# Shaping an Antibody Fv Against a *Clostridium* Helix-Turn-Helix Regulator

The target is a helix-turn-helix transcriptional regulator from *Clostridium*; the sequence shown may be only one of its domains.

Target sequence: MFSNLKTLRIDNSISVDQMKDLLGLKTKAAYYKKESGSVKFTLHEAKKISDFFKLSIEQIFFDSHVPNKNYNTII

Starting binder, an antibody Fv with heavy chain (H:) and light chain (L:), each numbered sequentially: VH: EVKLLESGGGLVQPGGSLKLSCAASGFAFRFFWMNWVRQAPGKGLEWIGEIDATGTTINYTPSLKDKFIISRDNAKNTLYLQMIKVRSEDTALYYCVRELNIIAGLQSWGQGTLVTVSA VL: QAVVTQESALTTSPGETVTLTCRSSTGAVTDGHYANWVQEKPDHLFTGLIGGTSYRSPGVPARFSGSLIGDKAALTITGAQTEDEAIYFCALLYSNLWVFGGGTKLTVL

Folding the sequences together gives this model.
Amino acid sequence: MFSNLKTLRIDNSISVDQMKDLLGLKTKAAYYKKESGSVKFTLHEAKKISDFFKLSIEQIFFDSHVPNKNYNTII
Amino acid sequence: EVKLLESGGGLVQPGGSLKLSCAASGFAFRFFWMNWVRQAPGKGLEWIGEIDATGTTINYTPSLKDKFIISRDNAKNTLYLQMIKVRSEDTALYYCVRELNIIAGLQSWGQGTLVTVSA
Amino acid sequence: QAVVTQESALTTSPGETVTLTCRSSTGAVTDGHYANWVQEKPDHLFTGLIGGTSYRSPGVPARFSGSLIGDKAALTITGAQTEDEAIYFCALLYSNLWVFGGGTKLTVL
């Protein structure tokens, strides 16, 4: 689940139809599968989303990292 | 319900400083570019500048660059405008504006806060 | 610095179609300027109507439309209503800078 993307879609008042059209997908179900994480986004789709929201791919598709005080804790 | 509430306006003497705030609610503030726009009495709109979602990129109208400092605190859902050495021509309503996305642009506006610069 | 120019005032009547224009001092307005149209109603109540030249914001009445006409951005009100009496600002994006036009006062008599 890409929760940041879902939050962005809702907070922009963007319908699933509009997101489907942005990505050139044929059905709403195709978009929902990608937003849910069941189907991967292509790099071109991710860039279209990034350009549209004016946010980095990292901000949209990845959760905030837990603060790390020690490199060995991450690994 | 998206709300943008500006505050901190009031009477200030020429040469003084003033810091305006905009309290944001009803949306995930940390994901949106924010803008300041002003309107002098009987005049049109003047874009002051913008700040990106993380506070990393800040752009100003070039002629206003040294007059204002835009900042944000995402933990407090608050946008700021620091006014420096104000002059009479800085008397205006100051608006907080959310930029939704590259297409929709400058869509959500606050009601403004009045700054009056008077000797 | 780019200058954005609008008609200072226009008058129309209920039911008429009226078009407001937005000109750039730098040349033709294109989709790359992401033209925005913002409505100001009394007292200083601002509402975004149109973005990206032609994108109508959710909740904005369908009588409002945006386009490019010749070298200008345009806001068209098809079947103007008395509540459309307002000041309309356009804004154009130049790389990383927004520039507002002077605003058009629309009177609906």

Every structure and every outcome below comes from computation; none was measured in a laboratory.

## CDR-H3 and CDR-H1 across the target's helices

Trial 1 makes a single swap in CDR-H3, H:N101W. It ranks far worse than the starting design, which stays as the running best. In that design H:N101 hydrogen-bonds to the target's N12 and rests against its F52 and F53. With tryptophan there, the model gives no trustworthy placement, so no new contacts can be read. A likely reason is size: tryptophan is much bulkier than asparagine and may not fit the same space.

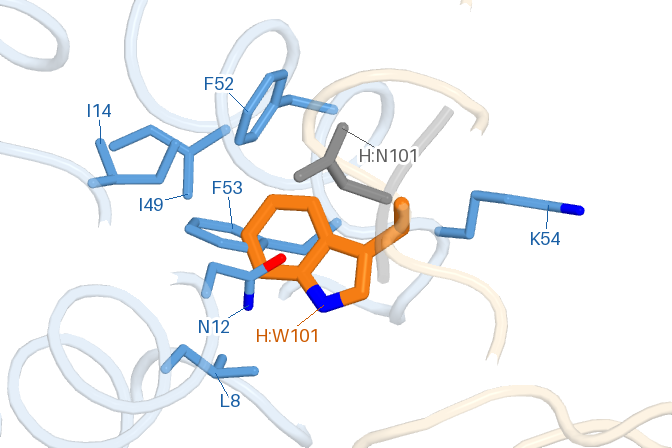
H:N101W laid onto the earlier design's pose, with the old side chain in gray, the new one in orange and target residues, including N12, F52 and F53, in blue. The close-ups each come from a single predicted structure, whose polar contacts are dashed; the text follows the consensus of the predictions, so the two can differ.

Trial 2 joins two CDR-H1 swaps to one in CDR-H3: H:A28S/F31L/E99L. The modelled interface improves, and all three swaps are carried forward. H:A28 bonds to target D11 through its backbone; H:S28 keeps that bond and adds one from its side chain. H:F31 touches N4, T7, L8 and L55, while H:L31 keeps only T7 and L8. H:E99 gives up a salt bridge with K54, and H:L99 lies against the same lysine instead. Elsewhere, H:R30 gains a hydrogen bond to N4 and H:F32 reaches L8, but H:R98 loses its bond to D11's backbone. The extra polar contact from serine to acidic D11 may help, though the trial cannot divide the credit among its swaps.

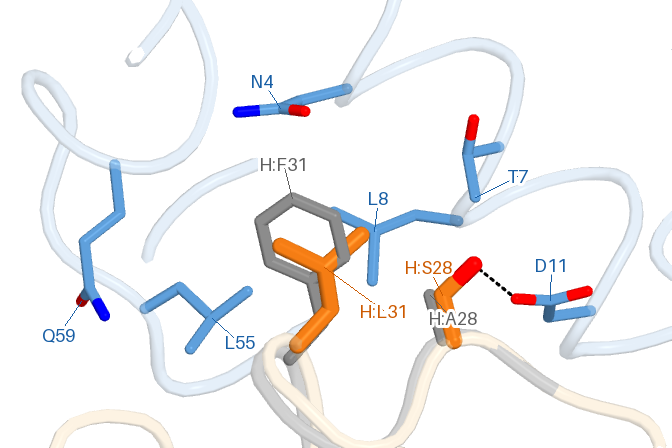
H:A28S and H:F31L beside target residues N4, T7, L8, D11, L55 and Q59.

Trial 3 tests H:F32Q/R98F/N101F, one swap in CDR-H1 and two in CDR-H3. It scores far below the running best and is set aside. Before the change, H:F32 covers target L8, D11 and N12, H:R98 only grazes D11, and H:N101 holds N12, F52 and F53. None of the three new side chains is placed reliably. Glutamine gives up an aromatic surface and phenylalanine cannot replace asparagine's hydrogen bond, so both may contribute, but the trio does not show which swap does the harm.

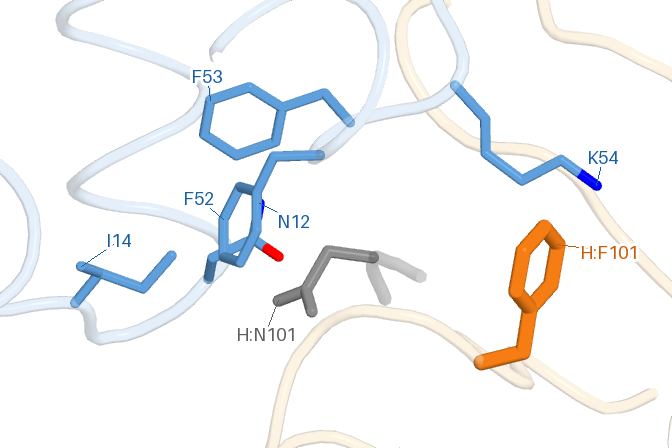
H:N101F laid onto the earlier design's pose, near target residues N12, I14, F52, F53 and K54.

Trial 4 combines H:R30K in CDR-H1, H:A53Q in CDR-H2 and H:N101S in CDR-H3. Predicted binding is far weaker, so the running best is unchanged. There, H:R30 hydrogen-bonds to target N4, H:A53 makes only slight contact with L55 and Q59, and H:N101 keeps its usual partners. The model is unsure where any of the replacements sit. Serine is polar but shorter than asparagine, so it may fall short of N12; the other two swaps could matter as well.

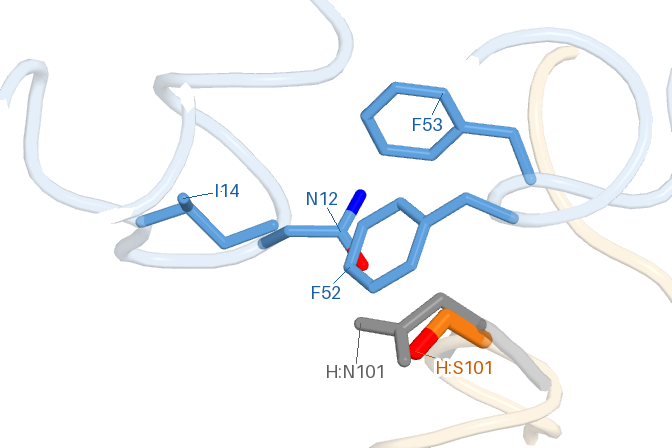
H:N101S laid onto the earlier design's pose, near target residues N12, I14, F52 and F53.

## The F52 and D11 surfaces

Trial 5 trims one CDR-H3 side chain with H:I102V. The variant ranks worse, a plain loss rather than a large one, and isoleucine stays. H:I102 shares a backbone-to-backbone hydrogen bond with target F52 and sits against F52 and K54. H:V102 keeps every one of those contacts. Valine is slightly smaller, so it may simply cover a little less of the same greasy surface.

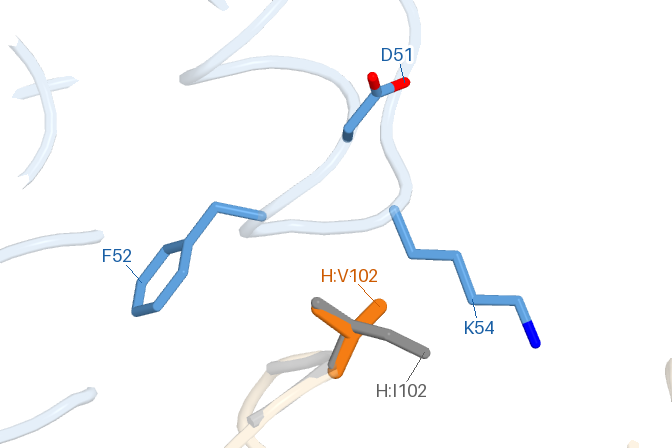
H:I102V beside target residues D51, F52 and K54.

Trial 6 adds one hydroxyl group in CDR-H1 with H:F32Y. By the score it is far inferior to the running best, and phenylalanine remains. H:F32 lies over target L8, D11 and N12. H:Y32 still meets L8 and D11 and gains hydrogen bonds to D11 and N12. Yet neighboring H:F27 loses its contact with D11, and H:S28 loses both of its hydrogen bonds there. The added polar group seems to cost the loop more than it brings.

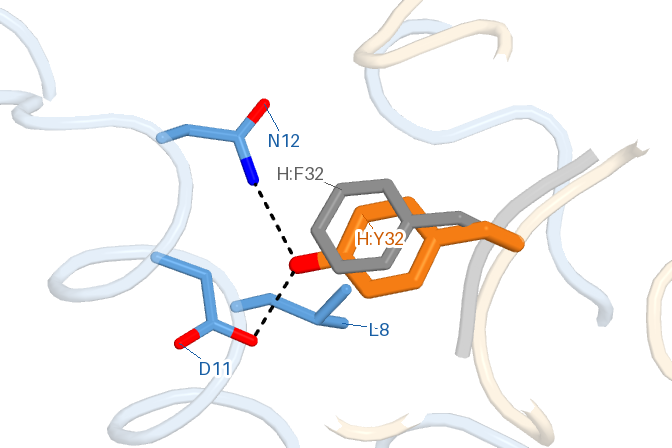
H:F32Y beside target residues L8, D11 and N12.

## CDR-H2 and the far end of CDR-H3

Trial 7 places an acidic residue in CDR-H2 with H:T54D. It ranks better, and H:D54 joins the running best. Both threonine and aspartate make only faint contact with target Q59 in this comparison, so the contacts do not explain the gain. The swap does add a negative charge, but how that would help is not visible here.

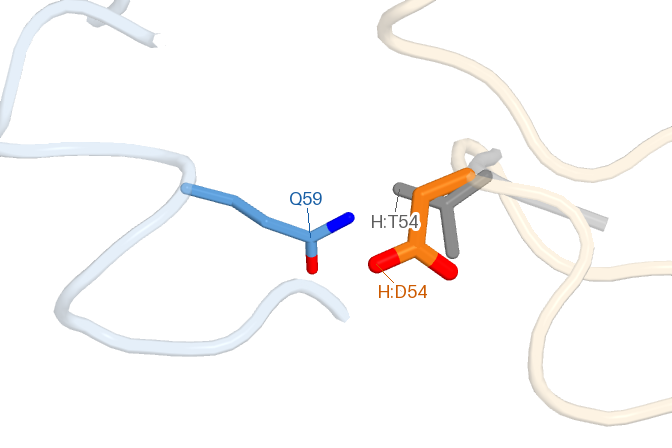
H:T54D beside target residue Q59.

Trial 8 exchanges a greasy side chain for a polar one in CDR-H3, H:I103Q. The new version scores above the running best and replaces it. H:I103 rests against target F52, and H:Q103 does the same. With the listed contact unchanged, the reason is uncertain; perhaps this position is open enough to water for a polar side chain to be comfortable.

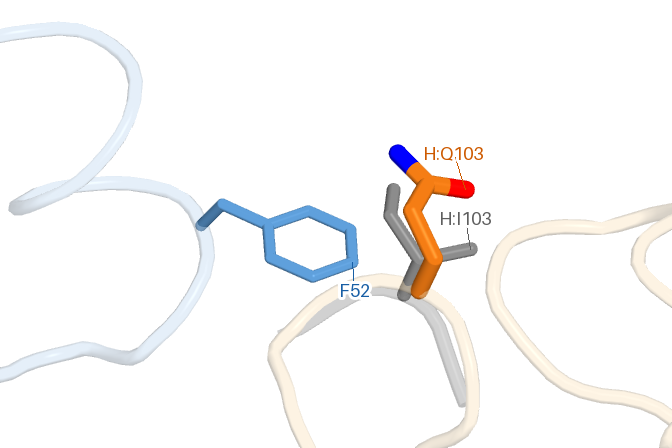
H:I103Q beside target residue F52.

Trial 9 returns to the middle of CDR-H3 with H:N101I alone. The modelled interface deteriorates sharply, and the swap is dropped. Asparagine's hydrogen bond to target N12 and its contacts with F52 and F53 are replaced by a side chain that the model cannot place with confidence. Isoleucine is close to asparagine in size but cannot hydrogen-bond, which suggests that filling the space is not enough.

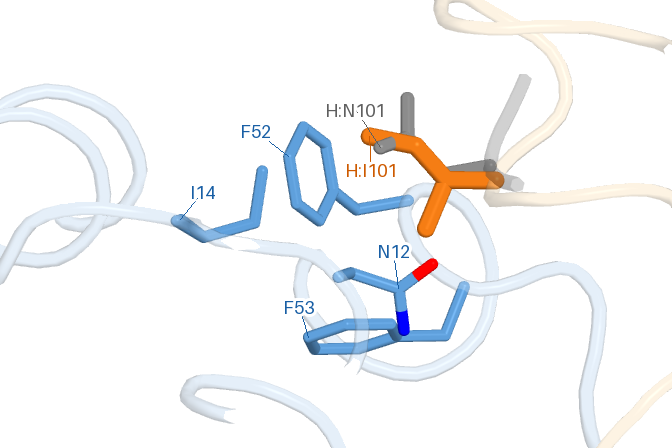
H:N101I beside target residues N12, I14, F52 and F53.

## CDR-H1 beside L8, CDR-H3 beside D11 and N12

Trial 10 cuts back a CDR-H1 side chain with H:L31A. Predicted binding is much weaker than for the running best, which keeps leucine. H:L31 now covers target N4, T7 and L8, whereas H:A31 only skims L8 and L55. The loss spreads: H:F27 leaves D11, H:R30 loses its hydrogen bond to N4, and H:F32 no longer reaches L8. Alanine is probably too small to fill the space that leucine occupies.

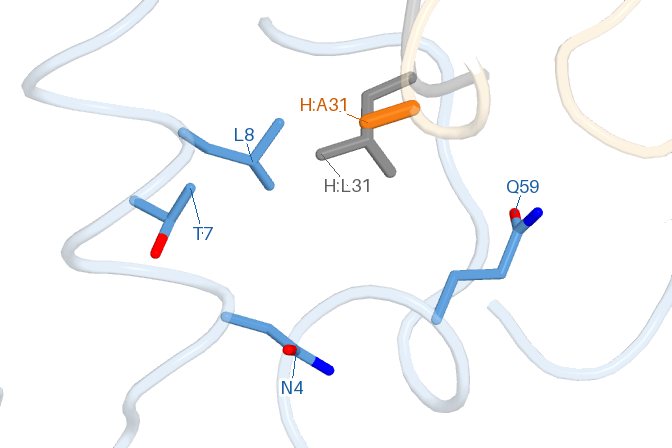
H:L31A beside target residues N4, T7, L8 and Q59.

Trial 11 brings an aromatic ring into CDR-H3 with H:L100Y. It proves superior by the score, and H:Y100 is carried forward. Leucine and tyrosine both lie against target N12. The listed difference is next door, where H:R98 regains a side-chain hydrogen bond to the backbone of D11. Tyrosine's larger, partly polar ring may suit N12 better than leucine does.

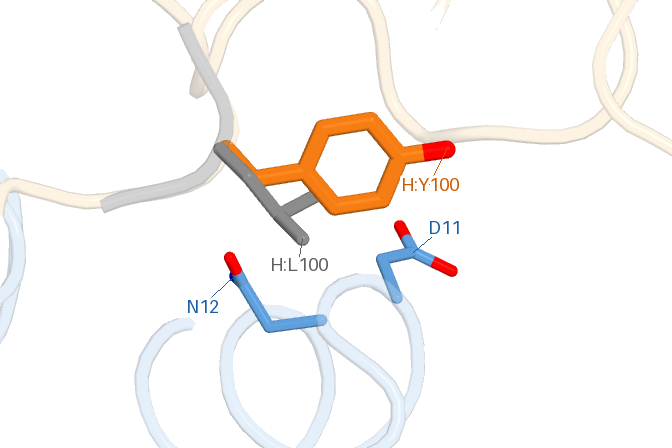
H:L100Y beside target residues D11 and N12.

Trial 12 removes that arginine with H:R98L. The result ranks far worse, so H:R98 stays. The hydrogen bond to the backbone of target D11 disappears, and H:L98 settles on nothing in its place. Leucine has neither arginine's positive charge nor its ability to hydrogen-bond, a poor exchange beside an acidic residue.

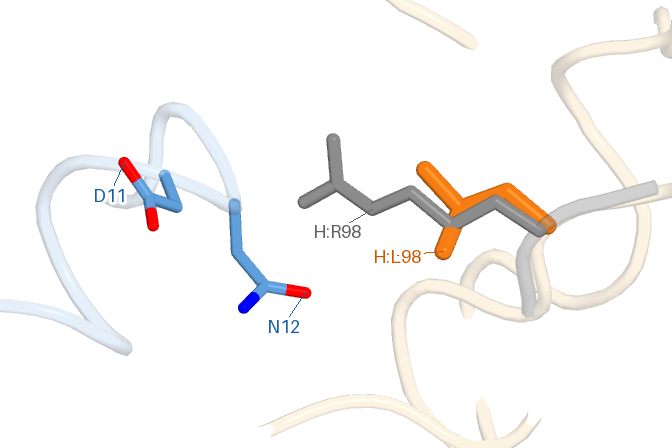
H:R98L beside target residues D11 and N12.

## Around K54 and N12

Trial 13 changes CDR-H2 with H:E50Y. It falls far below the running best, and glutamate is kept. H:E50 makes only light contact with target K54, and the model gives tyrosine no dependable position. The swap removes a negative charge near a positively charged lysine, which may explain part of the drop.

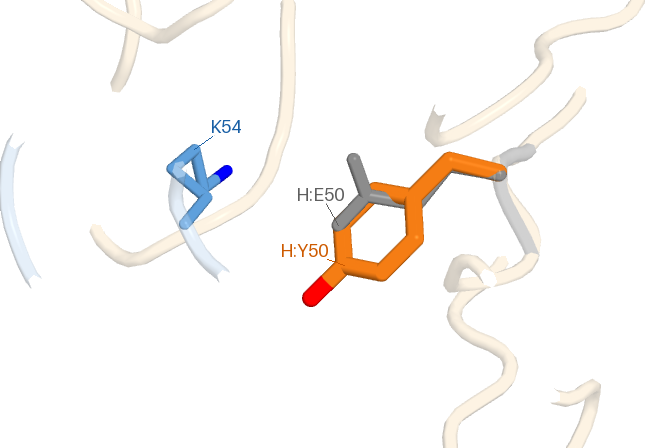
H:E50Y laid onto the earlier design's pose, near target residue K54.

Trial 14 revisits CDR-H3 with H:Y100I. This variant, too, is far inferior by the score, and tyrosine remains. Both side chains lie against target N12, so the contacts do not account for the size of the drop. Nor is a greasy residue ruled out in general, since leucine served here earlier.

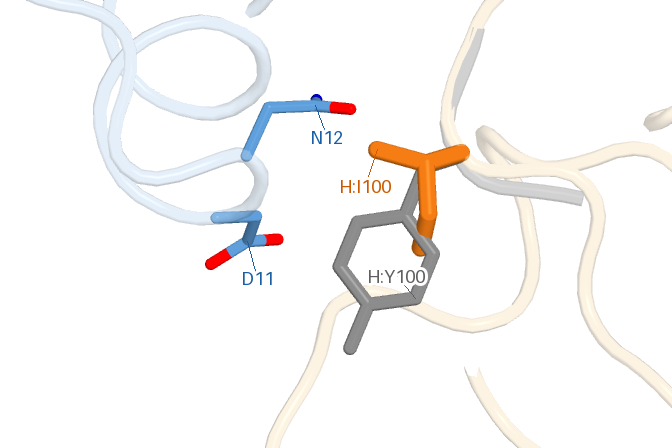
H:Y100I beside target residues D11 and N12.

Trial 15 alters three neighbors in CDR-H3: H:Y100T/I102F/Q103I. The modelled interface is far poorer, and none of the swaps is kept. H:T100 has only a weak hold on target N12. H:F102 leaves K54 and loses the backbone bond to F52, though it still touches F52 and adds N12 and I14. H:I103 loses F52, as does the unchanged H:N101. The larger phenylalanine may disturb the loop, but the blame cannot be divided.

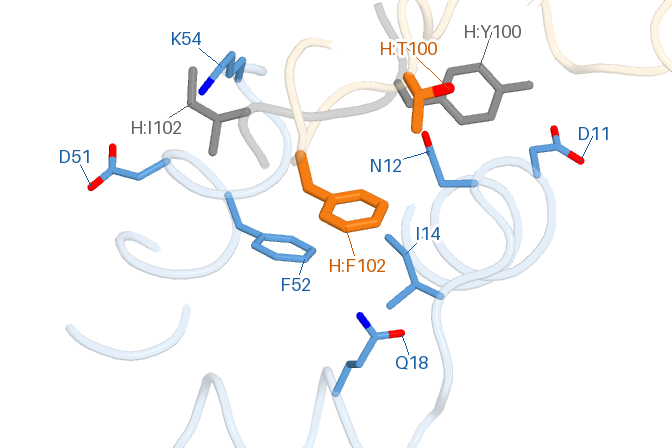
H:Y100T and H:I102F beside target residues D11, N12, I14, Q18, D51, F52 and K54.

## The edges of the binding site

Trial 16 spreads H:R30V/D54S/L99V over CDR-H1, CDR-H2 and CDR-H3. Its score lies far below that of the running best, which stands. In that design H:R30 hydrogen-bonds to target N4, H:D54 now hydrogen-bonds to Q59, and H:L99 covers K54. No replacement has a reliable position. Valine cannot hydrogen-bond through its side chain as arginine does, but any of the three swaps could be responsible.

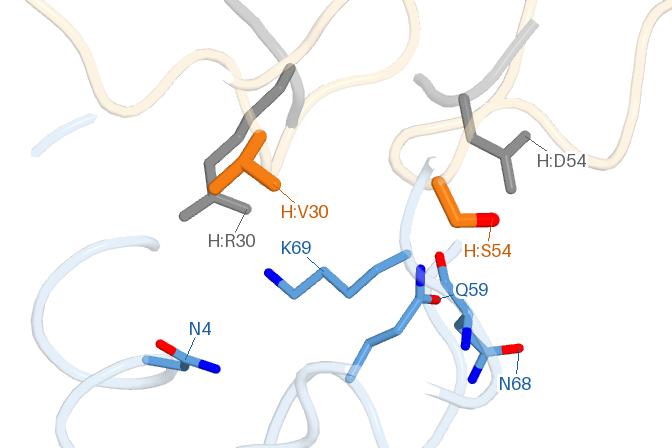
H:R30V and H:D54S beside target residues N4, Q59, N68 and K69.

Trial 17 pairs two CDR-H1 swaps with one in CDR-L2: H:F27I/R30P and L:P58R. It ranks far worse, and all three are rejected. H:F27 rests against target D11, H:R30 bonds to N4, and L:P58 only grazes S13. The model places none of the new side chains securely. Proline cannot supply arginine's charge or side-chain hydrogen bond, yet the separate effects remain unknown.

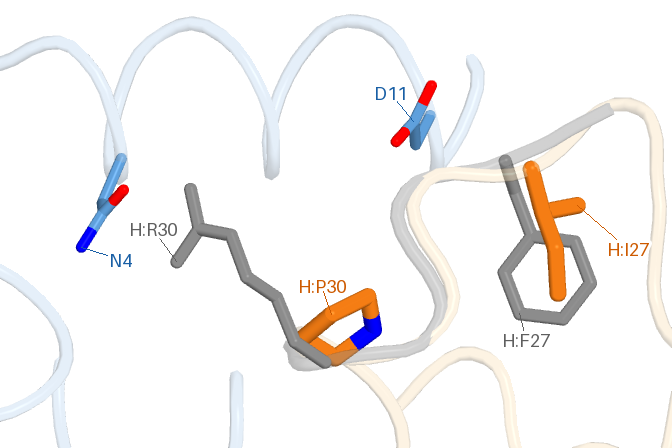
H:F27I and H:R30P laid onto the earlier design's pose, near target residues N4 and D11.

## The resulting design

The overall best is the running best after trial 11, which carries H:A28S/F31L/T54D/E99L/L100Y/I103Q. Its predicted binding is far stronger than the starting design's.

Final binder sequence: VH: EVKLLESGGGLVQPGGSLKLSCAASGFSFRLFWMNWVRQAPGKGLEWIGEIDADGTTINYTPSLKDKFIISRDNAKNTLYLQMIKVRSEDTALYYCVRLYNIQAGLQSWGQGTLVTVSA VL: QAVVTQESALTTSPGETVTLTCRSSTGAVTDGHYANWVQEKPDHLFTGLIGGTSYRSPGVPARFSGSLIGDKAALTITGAQTEDEAIYFCALLYSNLWVFGGGTKLTVL

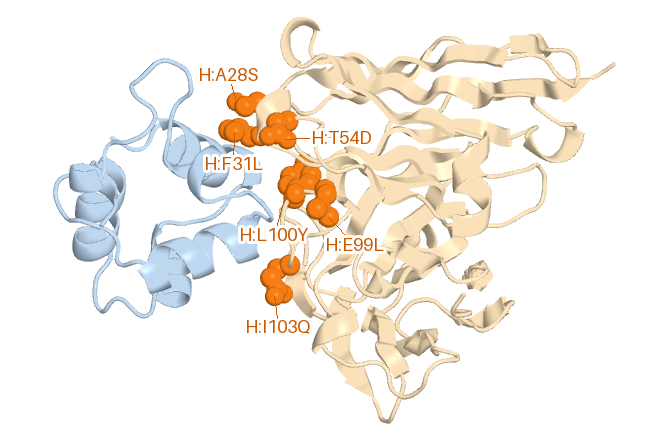
The whole final complex, with the target in pale blue, the binder in pale orange and the side chains that differ from the start as orange spheres.

## What this target wants from a binder

The predictions favor a heavy-chain interface built on CDR-H1 and CDR-H3. At H:101 they favor asparagine, which can both hydrogen-bond to target N12 and lie against F52 and F53. Tryptophan and isoleucine each fail there alone; phenylalanine and serine fail only in company.

In CDR-H1, H:32 calls for a plain aromatic ring, without tyrosine's hydroxyl, and H:31 for a greasy side chain large enough to cover T7 and L8. Serine at H:28 and arginine at H:30 accompany the better designs, but neither was tested alone.

In CDR-H3, arginine at H:98 is favored beside D11, and isoleucine at H:102 over the slightly smaller valine. H:100 prefers tyrosine to leucine and strongly disfavors isoleucine, for reasons the contacts leave open. Glutamine beats isoleucine at H:103. Leucine at H:99 arrived with other swaps, so its own value is unproven.

In CDR-H2, the predictions favor keeping glutamate at H:50, near K54, and placing aspartate at H:54, near Q59. Above all, they advise against trading the polar side chains facing N12 and D11 for greasy ones, or shrinking the greasy ones facing L8 and F52.